# Designing a minibinder against Nocardia DprA

The target is the DNA-processing protein DprA from Nocardia, possibly a single domain of it: MRGSARLDTLTGRAITVTGSRAATGYGRTVTGRFAAELTTLGWNVVAGSAYGVAAAAHKAALAEHGSPVAVLAAGIDVAHPPGHSGLLATIATSGLLVSEYPPGTSVTRARRRAQTRLLAALSRAVLIIESTPGGEPAAIAAHAVRHRVPVFAVPGPVTSATTALPHELIATGRARLIISGRDIHHFLR

The starting design is a 65-residue minibinder: MSKPKKVGKTLVYEVDLDDPEEVEAANEVLENVDDYKGVESLQFKVRKNGREFPLPVLSDQLLKN

In silico complex, binder last:
């Protein structure tokens, strides 16, 4: 962590935003709007370092002068993906980089899968934007449900493969349907 | 937990993220890590939502020696 690393960024006000790495235009727009709203309301965005929804959430939080938390599947000194070295450096300055792995640890598929537990556990709630049922957001949601962390999901076109997970979670009562970041805020306080 | 524990050259501190006083104490440990003799690294044991996670800290202060 850069000499301003603060655990208080993780306290009581953290919301994990997760979704597809191949986000649709709709997914990017909704992620940007909701992450900005949550940041303005004083919530800290938590997300992985991947492309798509995670990147959109971080960028929106930073644009609102928030303190987002990036969870890395590598050591915090390893920029992954390489295309996010600038984004991660910005998050390290105004937010927090977090990893359960020692410095110098490389990214692996197993470590990316294992971090789904941390992404669920660090937060007061999980927001699912877009995912297929087999994606990492499904594992994050499953961990959240097991530990009674509230799950929120965004509606989308039934014709899109990326709405399958959000709609399944809503239909089975495992997630609450929301249409704004304010809906999350009011439910949590 | 009330105070840091040294395990070899690693300082280990347990913190409940749902307890603001423990979080403030953990931030103070981080800010004053140079005051601990023979310490080369800091790791938090973070507790949140019924789970415990290691959280290794990379600090420029730990790299001065």
């Amino acid at each position: 962590m850069r000499g301003s690393a603060r655990l208080d960024t993780l306290t009581g006000r953290a919301i994990t935003v997760t979704g597809s790495r191949a986000a649709t235009g709709y997914g990017r727009t909704v992620t940007g709007r909701f992450a900005a709203e949550l940041t303005t309301l004083g919530w800290n965005v938590v997300a992985g370092s991947a492309y798509g929804v995670a990147a959109a959430a971080h960028k929106a939080a930073l644009a609102e002068h928030g303190s987002p938390v990036a969870v890395l599947a590598a050591g915090i000194d390893v920029a992954h993906p390489p295309g996010h070295s600038g984004l991660l450096a910005t998050i390290a300055t105004s937010g927090l980089l977090v990893s359960e792995y020692p410095p110098g640890t490389s990214v692996t598929r197993a470590r990316r899968r294992a971090q789904t537990r941390l992404l669920a556990a660090l937060s007061r709630a999980v927001l699912i934007i877009e995912s297929t049922p087999g994606g990492e957001p499904a594992a994050i949601a499953a961990h959240a449900v097991r530990h009674r962390v509230p799950v929120f999901a965004v509606p989308g076109p039934v014709t899109s493969a990326t709405t399958a997970l959000p709609h399944e979670l809503i239909a089975t009562g495992r997630a609450r349907l929301i249409i704004s970041g304010r809906d999350i805020h009011h439910f949590l306080r | 937990m009330s105070k840091p524990k040294k395990v070899g050259k690693t300082l280990v501190y347990e913190v409940d993220l749902d307890d603001p006083e423990e979080v403030e104490a953990a931030n103070e440990v981080l800010e004053n890590v140079d005051d601990y003799k023979g310490v080369e690294s800091l790791q938090f044991k973070v507790r949140k939502n019924g789970r415990e996670f290691p959280l290794p800290v990379l600090s420029d202060q730990l790299l001065k020696n």

The target site combines a helix bearing Arg6, Leu7, Asp8 and Thr11, a strand and loop running through Val98, Glu100 and Pro103, and a helical surface around Leu118, Ala121 and His147. The binder starts with its first helix against the Leu7 region and its fourth strand reaching from His147 to Pro102.

All structures and binding outcomes here are computed, not measured. Each variant is built on and compared with the reference, the best design up to that point. Mutations always refer to the binder.

## 1. L30T + P54L

Binder Leu30, in the first helix, has no lasting target contact, while Pro54, in the fourth strand, rests against target Glu100. Predicted binding is essentially unchanged, and the starting design remains the reference.

Thr30 makes no steady contact either, and Leu54 only grazes target Ser99 and Glu100. Binder Leu55 now reaches Glu100 and Val15 reaches target Leu7, which may offset the lost proline contact.

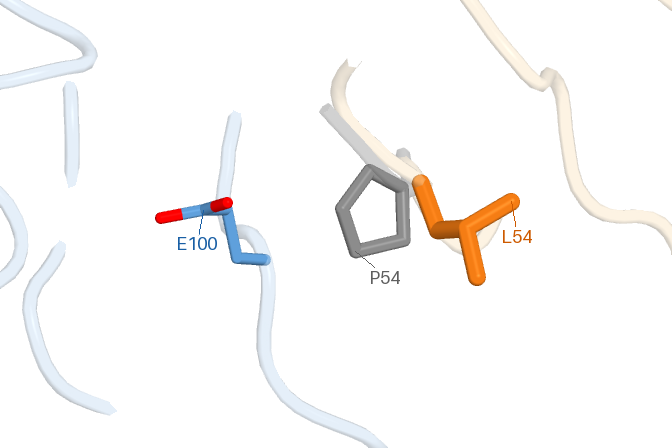
P54L beside target Glu100, with the old side chain in gray, the new one in orange and target residues in blue. These views use one predicted model apiece and draw its polar contacts as dashes; some don't hold up in repeat predictions, and the text doesn't count them.

## 2. E31D + P54R + L58A

Binder Glu31, in the first helix, has no steady partner, and Pro54 touches target Glu100. Leu58, in the loop after the fourth strand, lies against target Ile76 and Pro103 and shares a backbone hydrogen bond with Met1. Predicted affinity rises, making this the reference.

Asp31 forms a salt bridge with target Arg6, while Arg54 hardly reaches the target. Ala58 keeps the backbone bond and moves against target Arg2. Binder Gln61 gains contacts with target Arg2 and Gly3, though Asn27 loses its bond to the Leu7 backbone. The new charge pair is a plausible contributor, but no mutation is tested alone.

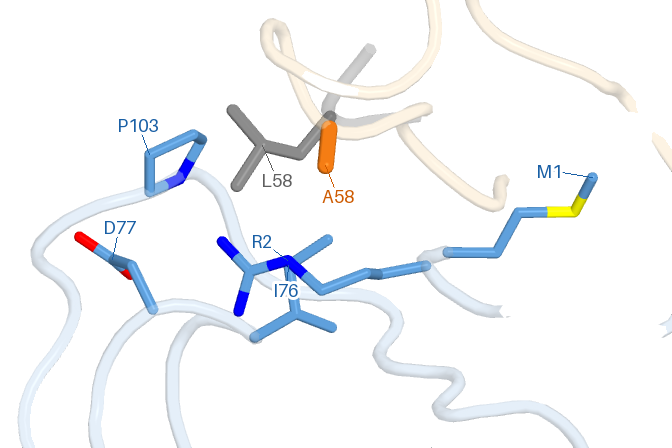
L58A with target Met1, Arg2, Ile76 and Pro103.

## 3. R54H + L55I + V57T

All three positions lie in the binder's fourth strand. Arg54 brushes target Ser99 and Glu100, Leu55 sits against Val98, and Val57 grazes Met1. Predicted binding is much weaker, so the reference stays.

No reliable bound structure emerges, leaving no new contacts to examine. Isoleucine branches closer to the backbone than leucine, and threonine is more polar than valine. Either difference could unsettle the strand.

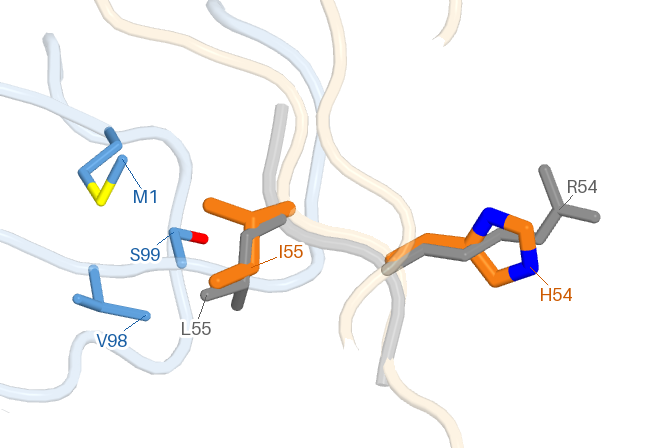
L55I and R54H near target Met1, Val98 and Ser99.

## 4. K48A + R54A + V57T

Binder Lys48, in the third strand, contacts target Leu122 and Ser123, whereas Arg54 and Val57 make only glancing contacts. The combination is predicted to be severely damaging and is dropped.

Its placement on the target is uncertain. Alanine lacks the long carbon chain that lysine can lay against a leucine, which may matter. However, V57T also appears in variant 3 and is another suspect.

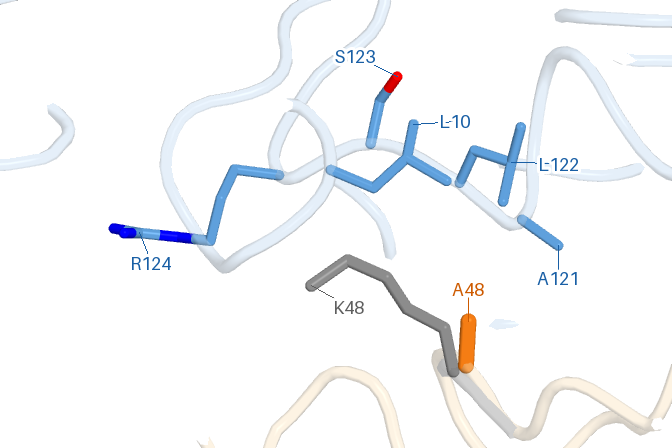
K48A with target Leu10, Ala121, Leu122 and Ser123.

## 5. F44M + R51T + L55Y

Binder Phe44, in the third strand, touches target Met1 and Leu7. Arg51, in the fourth, lies along Ala121 and hydrogen-bonds to His147, close to the like-charged Arg117. Leu55 contacts Val98. Predicted affinity falls steeply, and the reference is kept.

The complex cannot be modelled with confidence. Three separate contact points change together, so the loss cannot be assigned to one.

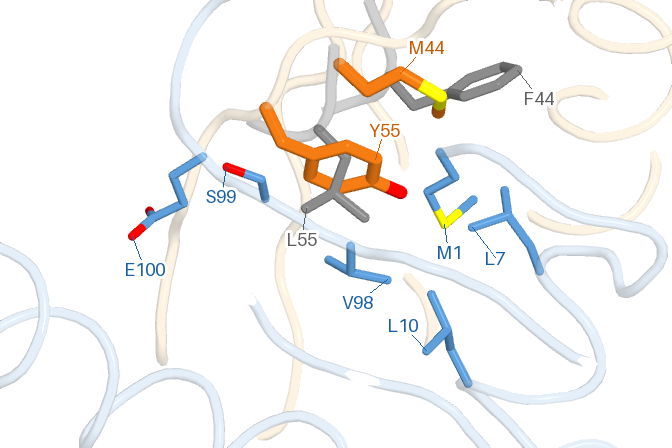
L55Y and F44M with target Met1, Leu7, Leu10 and Val98.

## 6. A26W + D31Y

In the binder's first helix, Ala26 just reaches target Leu7 and Asp31 pairs with Arg6. This pair is expected to reduce affinity greatly and is not retained.

There is no dependable bound arrangement. Tyrosine cannot form the salt bridge, and tryptophan may be too large for a space that holds alanine.

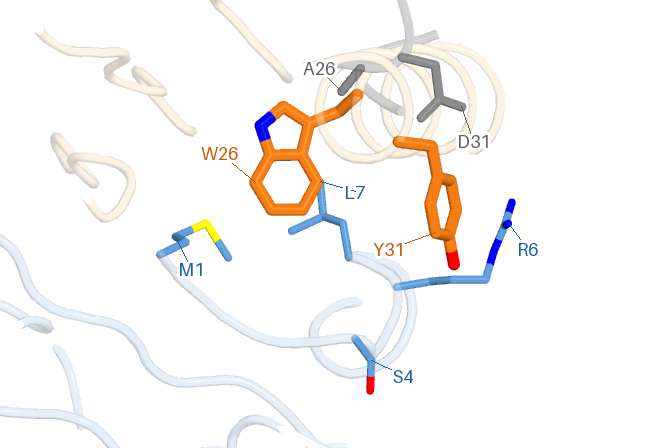
A26W and D31Y near target Ser4, Arg6 and Leu7.

## 7. R54L + L55Y

Binder Arg54 skims target Ser99 and Glu100, and Leu55 rests on Val98. Predicted binding is sharply reduced, leaving the reference in place.

The binder finds no convincing position. Leu54 is tolerated in variant 1, albeit in a different background, so suspicion falls on Tyr55, whose bulky ring and hydroxyl may not fit where leucine does.

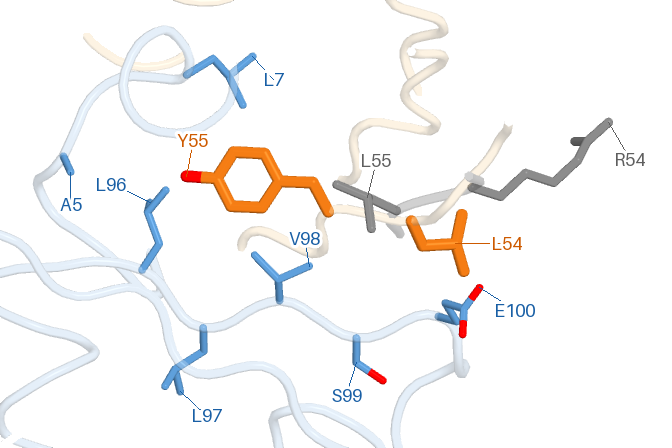
L55Y and R54L beside target Val98, Ser99 and Glu100.

## 8. K3E

Binder Lys3 sits in the N-terminal loop, with no steady target contact. Predicted binding is weaker with this charge reversal, which is discarded.

Glu3 also stays clear of the target, and binder Asn27 even regains its bond to the target's Leu7 backbone. The contacts do not explain the result.

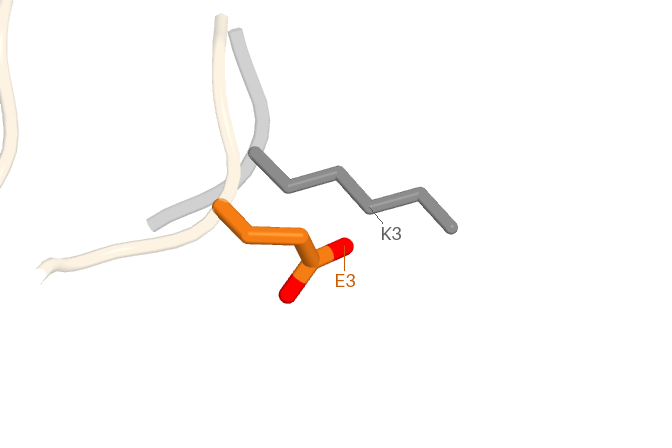
K3E, with no target residue close enough to be drawn.

## 9. R54K + P56W

Binder Arg54 remains at the fringe of target Ser99 and Glu100. Pro56, in the same strand, touches Glu100 and has a backbone hydrogen bond with Met1. The pair is expected to enhance affinity and becomes the reference.

Lys54 is as peripheral as arginine. Trp56 spreads across target Glu100, Tyr101, Pro102 and Pro103, and its backbone bonds to that of Ser99. The binder shifts: its Leu55 now meets target Leu118, Val57 meets Leu96, Ala58 pairs with the Leu97 backbone, and Lys48 bonds to the Leu10 backbone.

Tryptophan is the likelier cause, although it is not tested alone. Its broad ring suits a proline-rich surface, and replacing proline supplies a backbone NH that can help strands pair.

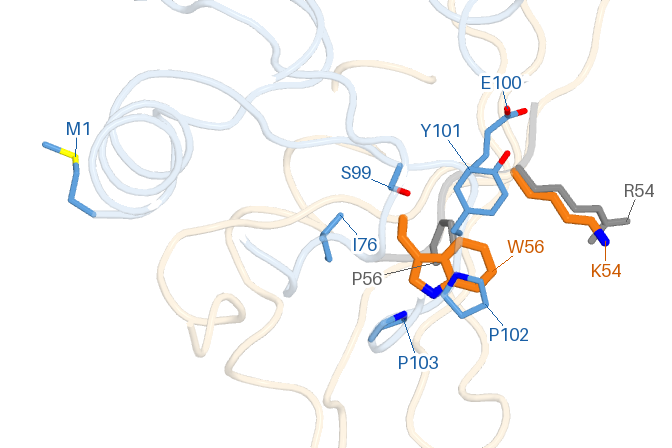
P56W and R54K with target Ser99, Glu100, Tyr101, Pro102 and Pro103.

## 10. S41H + L55I + V57P

Binder Ser41, in the third strand, touches target Pro103, while Leu55 contacts Leu118 and Val57 contacts Leu96. Predicted affinity drops heavily, and the reference stands.

His41 still meets Pro103, and Ile55 touches both Val98 and Leu118. Pro57 only skims Ile76, Leu96 and Leu97, and binder Lys48 loses its bond to target Leu10. Proline may distort the strand between its two backbone links to the target, but Ile55, shared with variant 3, could also be responsible.

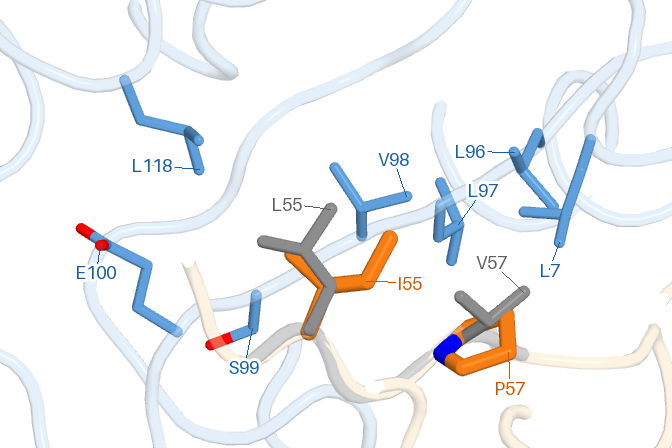
L55I and V57P with target Leu96, Leu97, Val98 and Leu118.

## 11. L63K

Binder Leu63, in the C-terminal loop, lightly brushes target Ile76, Asp77 and Ala92. The mutation is predicted to be advantageous and is carried forward as the reference.

Lys63 only grazes Ala92 and forms no salt bridge, so direct contacts do not account for the gain. A polar residue may simply suit this loosely engaged position better than leucine.

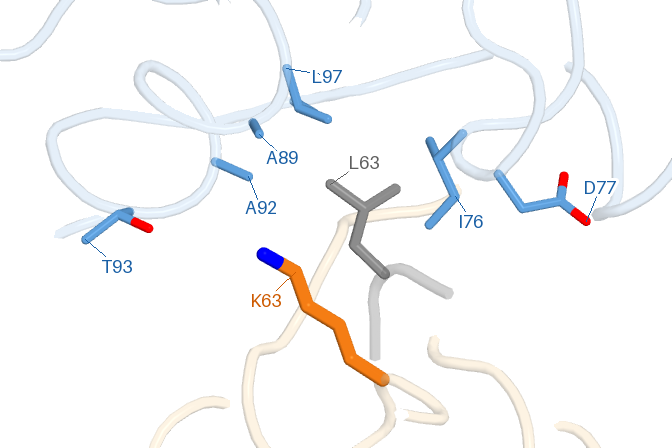
L63K near target Ile76, Asp77, Ala92 and Thr93.

## 12. L55V

Binder Leu55 lies against target Leu118. With valine, predicted binding is far weaker, so leucine stays.

Val55 touches both Val98 and Leu118. Elsewhere, binder Trp56 gains target Ile76 and Asp60 gains Ala92 and Thr93, so additional contacts need not mean a better design. The position probably needs leucine's particular reach and shape, which would also fit the results with isoleucine and tyrosine.

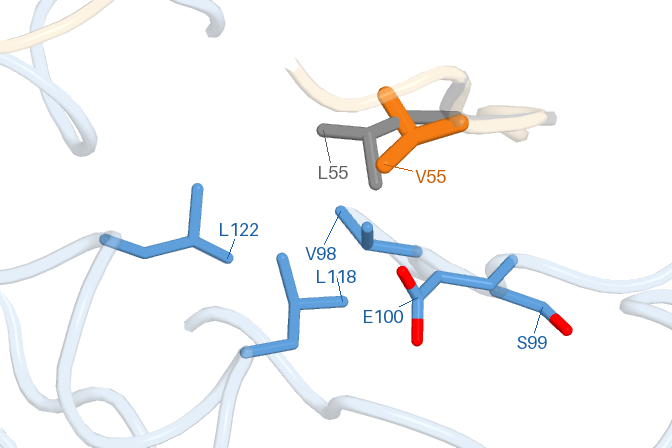
L55V among target Val98, Leu118 and Leu122.

## 13. F44N

Binder Phe44 presses against target Leu7. The substitution is predicted to be highly damaging and is rejected.

Asn44 scarcely reaches Leu7. Binder Val23 also loses Leu7, and Ser41 loses target Pro103. A small polar amide probably cannot replace the ring that holds this hydrophobic cluster together.

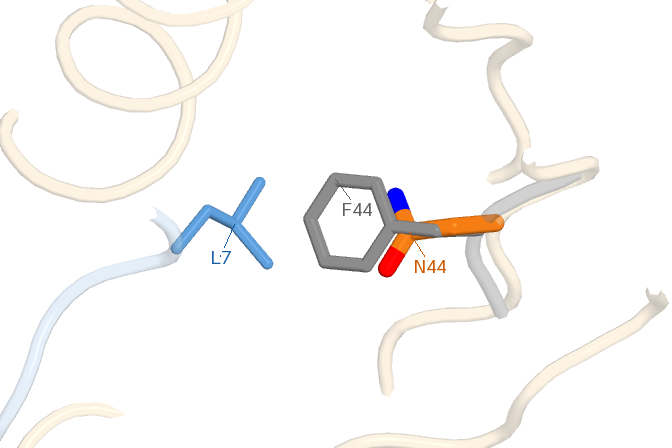
F44N beside target Leu7.

## 14. L55Y + V57M

Binder Leu55 and Val57 face target Leu118 and Leu96, respectively. Predicted binding is greatly reduced, and the reference is unchanged.

No trustworthy complex is obtained, as in variants 5 and 7, which also carry Tyr55. Crowding by that ring is a reasonable inference, while the effect of Met57 remains unknown.

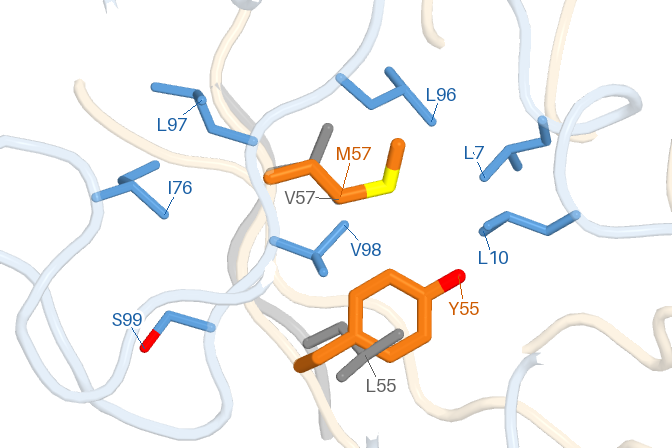
L55Y and V57M with target Leu7, Leu96, Leu97 and Val98.

## 15. K5Y + R51Q

Binder Lys5, in the first strand, has no lasting target contact. Arg51 lies against target His147 and hydrogen-bonds to it. Predicted affinity falls a long way, and neither mutation is kept.

Tyr5 makes no steady contact. Gln51 still touches His147, but its hydrogen bond moves to target Arg117, and binder Leu17 loses target Thr11. Arginine's longer reach may matter, although variant 8 shows that a mutation away from the interface can also be costly.

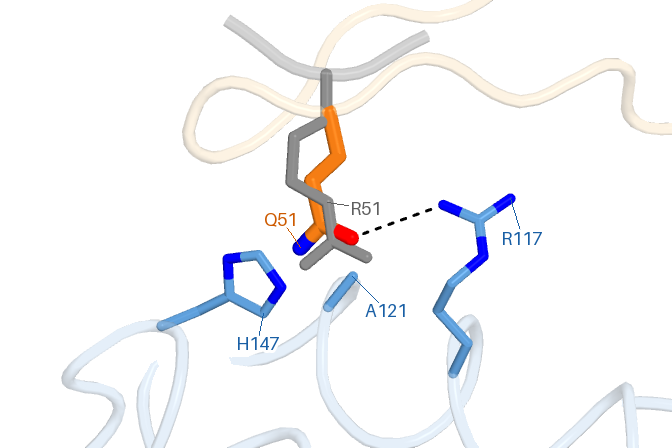
R51Q with target Arg117, Ala121 and His147.

## 16. N27A + W56M + A58D

Binder Asn27 hydrogen-bonds to the target's Leu7 backbone. Trp56 covers Glu100 through Pro103, and Ala58 touches Leu97 and pairs with its backbone. These mutations are expected to reduce affinity substantially, so the reference holds.

Ala27 loses the hydrogen bond and touches target Ser4. Met56 keeps the Ser99 backbone bond but loses the ring's contacts. Asp58 keeps its backbone bond while placing a charge against hydrophobic Ile76 and Leu97. Binder Leu17, Val23 and Ser41 also lose contacts, though Leu30 and Asp60 gain some. Any of the three mutations could contribute.

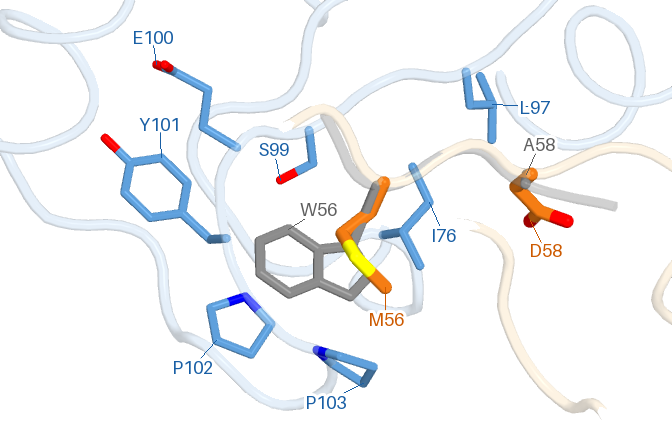
W56M and A58D with target Ile76, Leu97, Tyr101, Pro102 and Pro103.

## The resulting design

The best design overall is variant 11: MSKPKKVGKTLVYEVDLDDPEEVEAANEVLDNVDDYKGVESLQFKVRKNGREFKLWVASDQLKKN

It differs from the start by E31D + P54K + P56W + L58A + L63K. Its predicted binding is much stronger, and its interface is modelled with confidence.

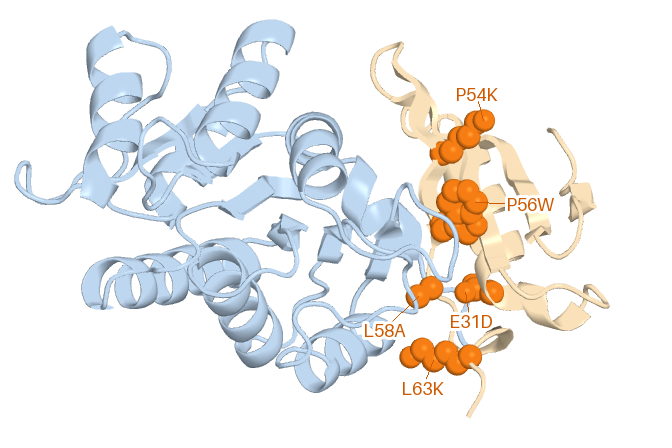
The whole final complex, with the target in pale blue, the binder in pale orange and side chains that differ from the start as orange spheres.

## What this target wants from a binder

The predictions favor a binder strand that pairs with the target backbone at Ser99 and Leu97, through binder positions 56 and 58. Along it, they favor Phe53 against target Arg117, Leu118 and Ala121, Leu55 against Leu118, a broad aromatic at 56 over Glu100 through Pro103, and Val57 against Leu96, followed by a small residue at 58.

Target Leu7 appears to need hydrophobic cover from binder Phe44 and Val23, with Asn27 bonding to its backbone. The long side chains of binder Lys48 and Arg51 supply hydrogen bonds to the target's Leu10 backbone and His147. Binder position 54 seems comparatively permissive, and lysine is favored over leucine at 63.

Single mutations give the clearest warnings: the predictions disfavor valine at 55, asparagine at 44 and glutamate at 3. Evidence from combinations also argues, less firmly, against isoleucine or tyrosine at 55, proline or threonine at 57, and shorter side chains at 48 and 51.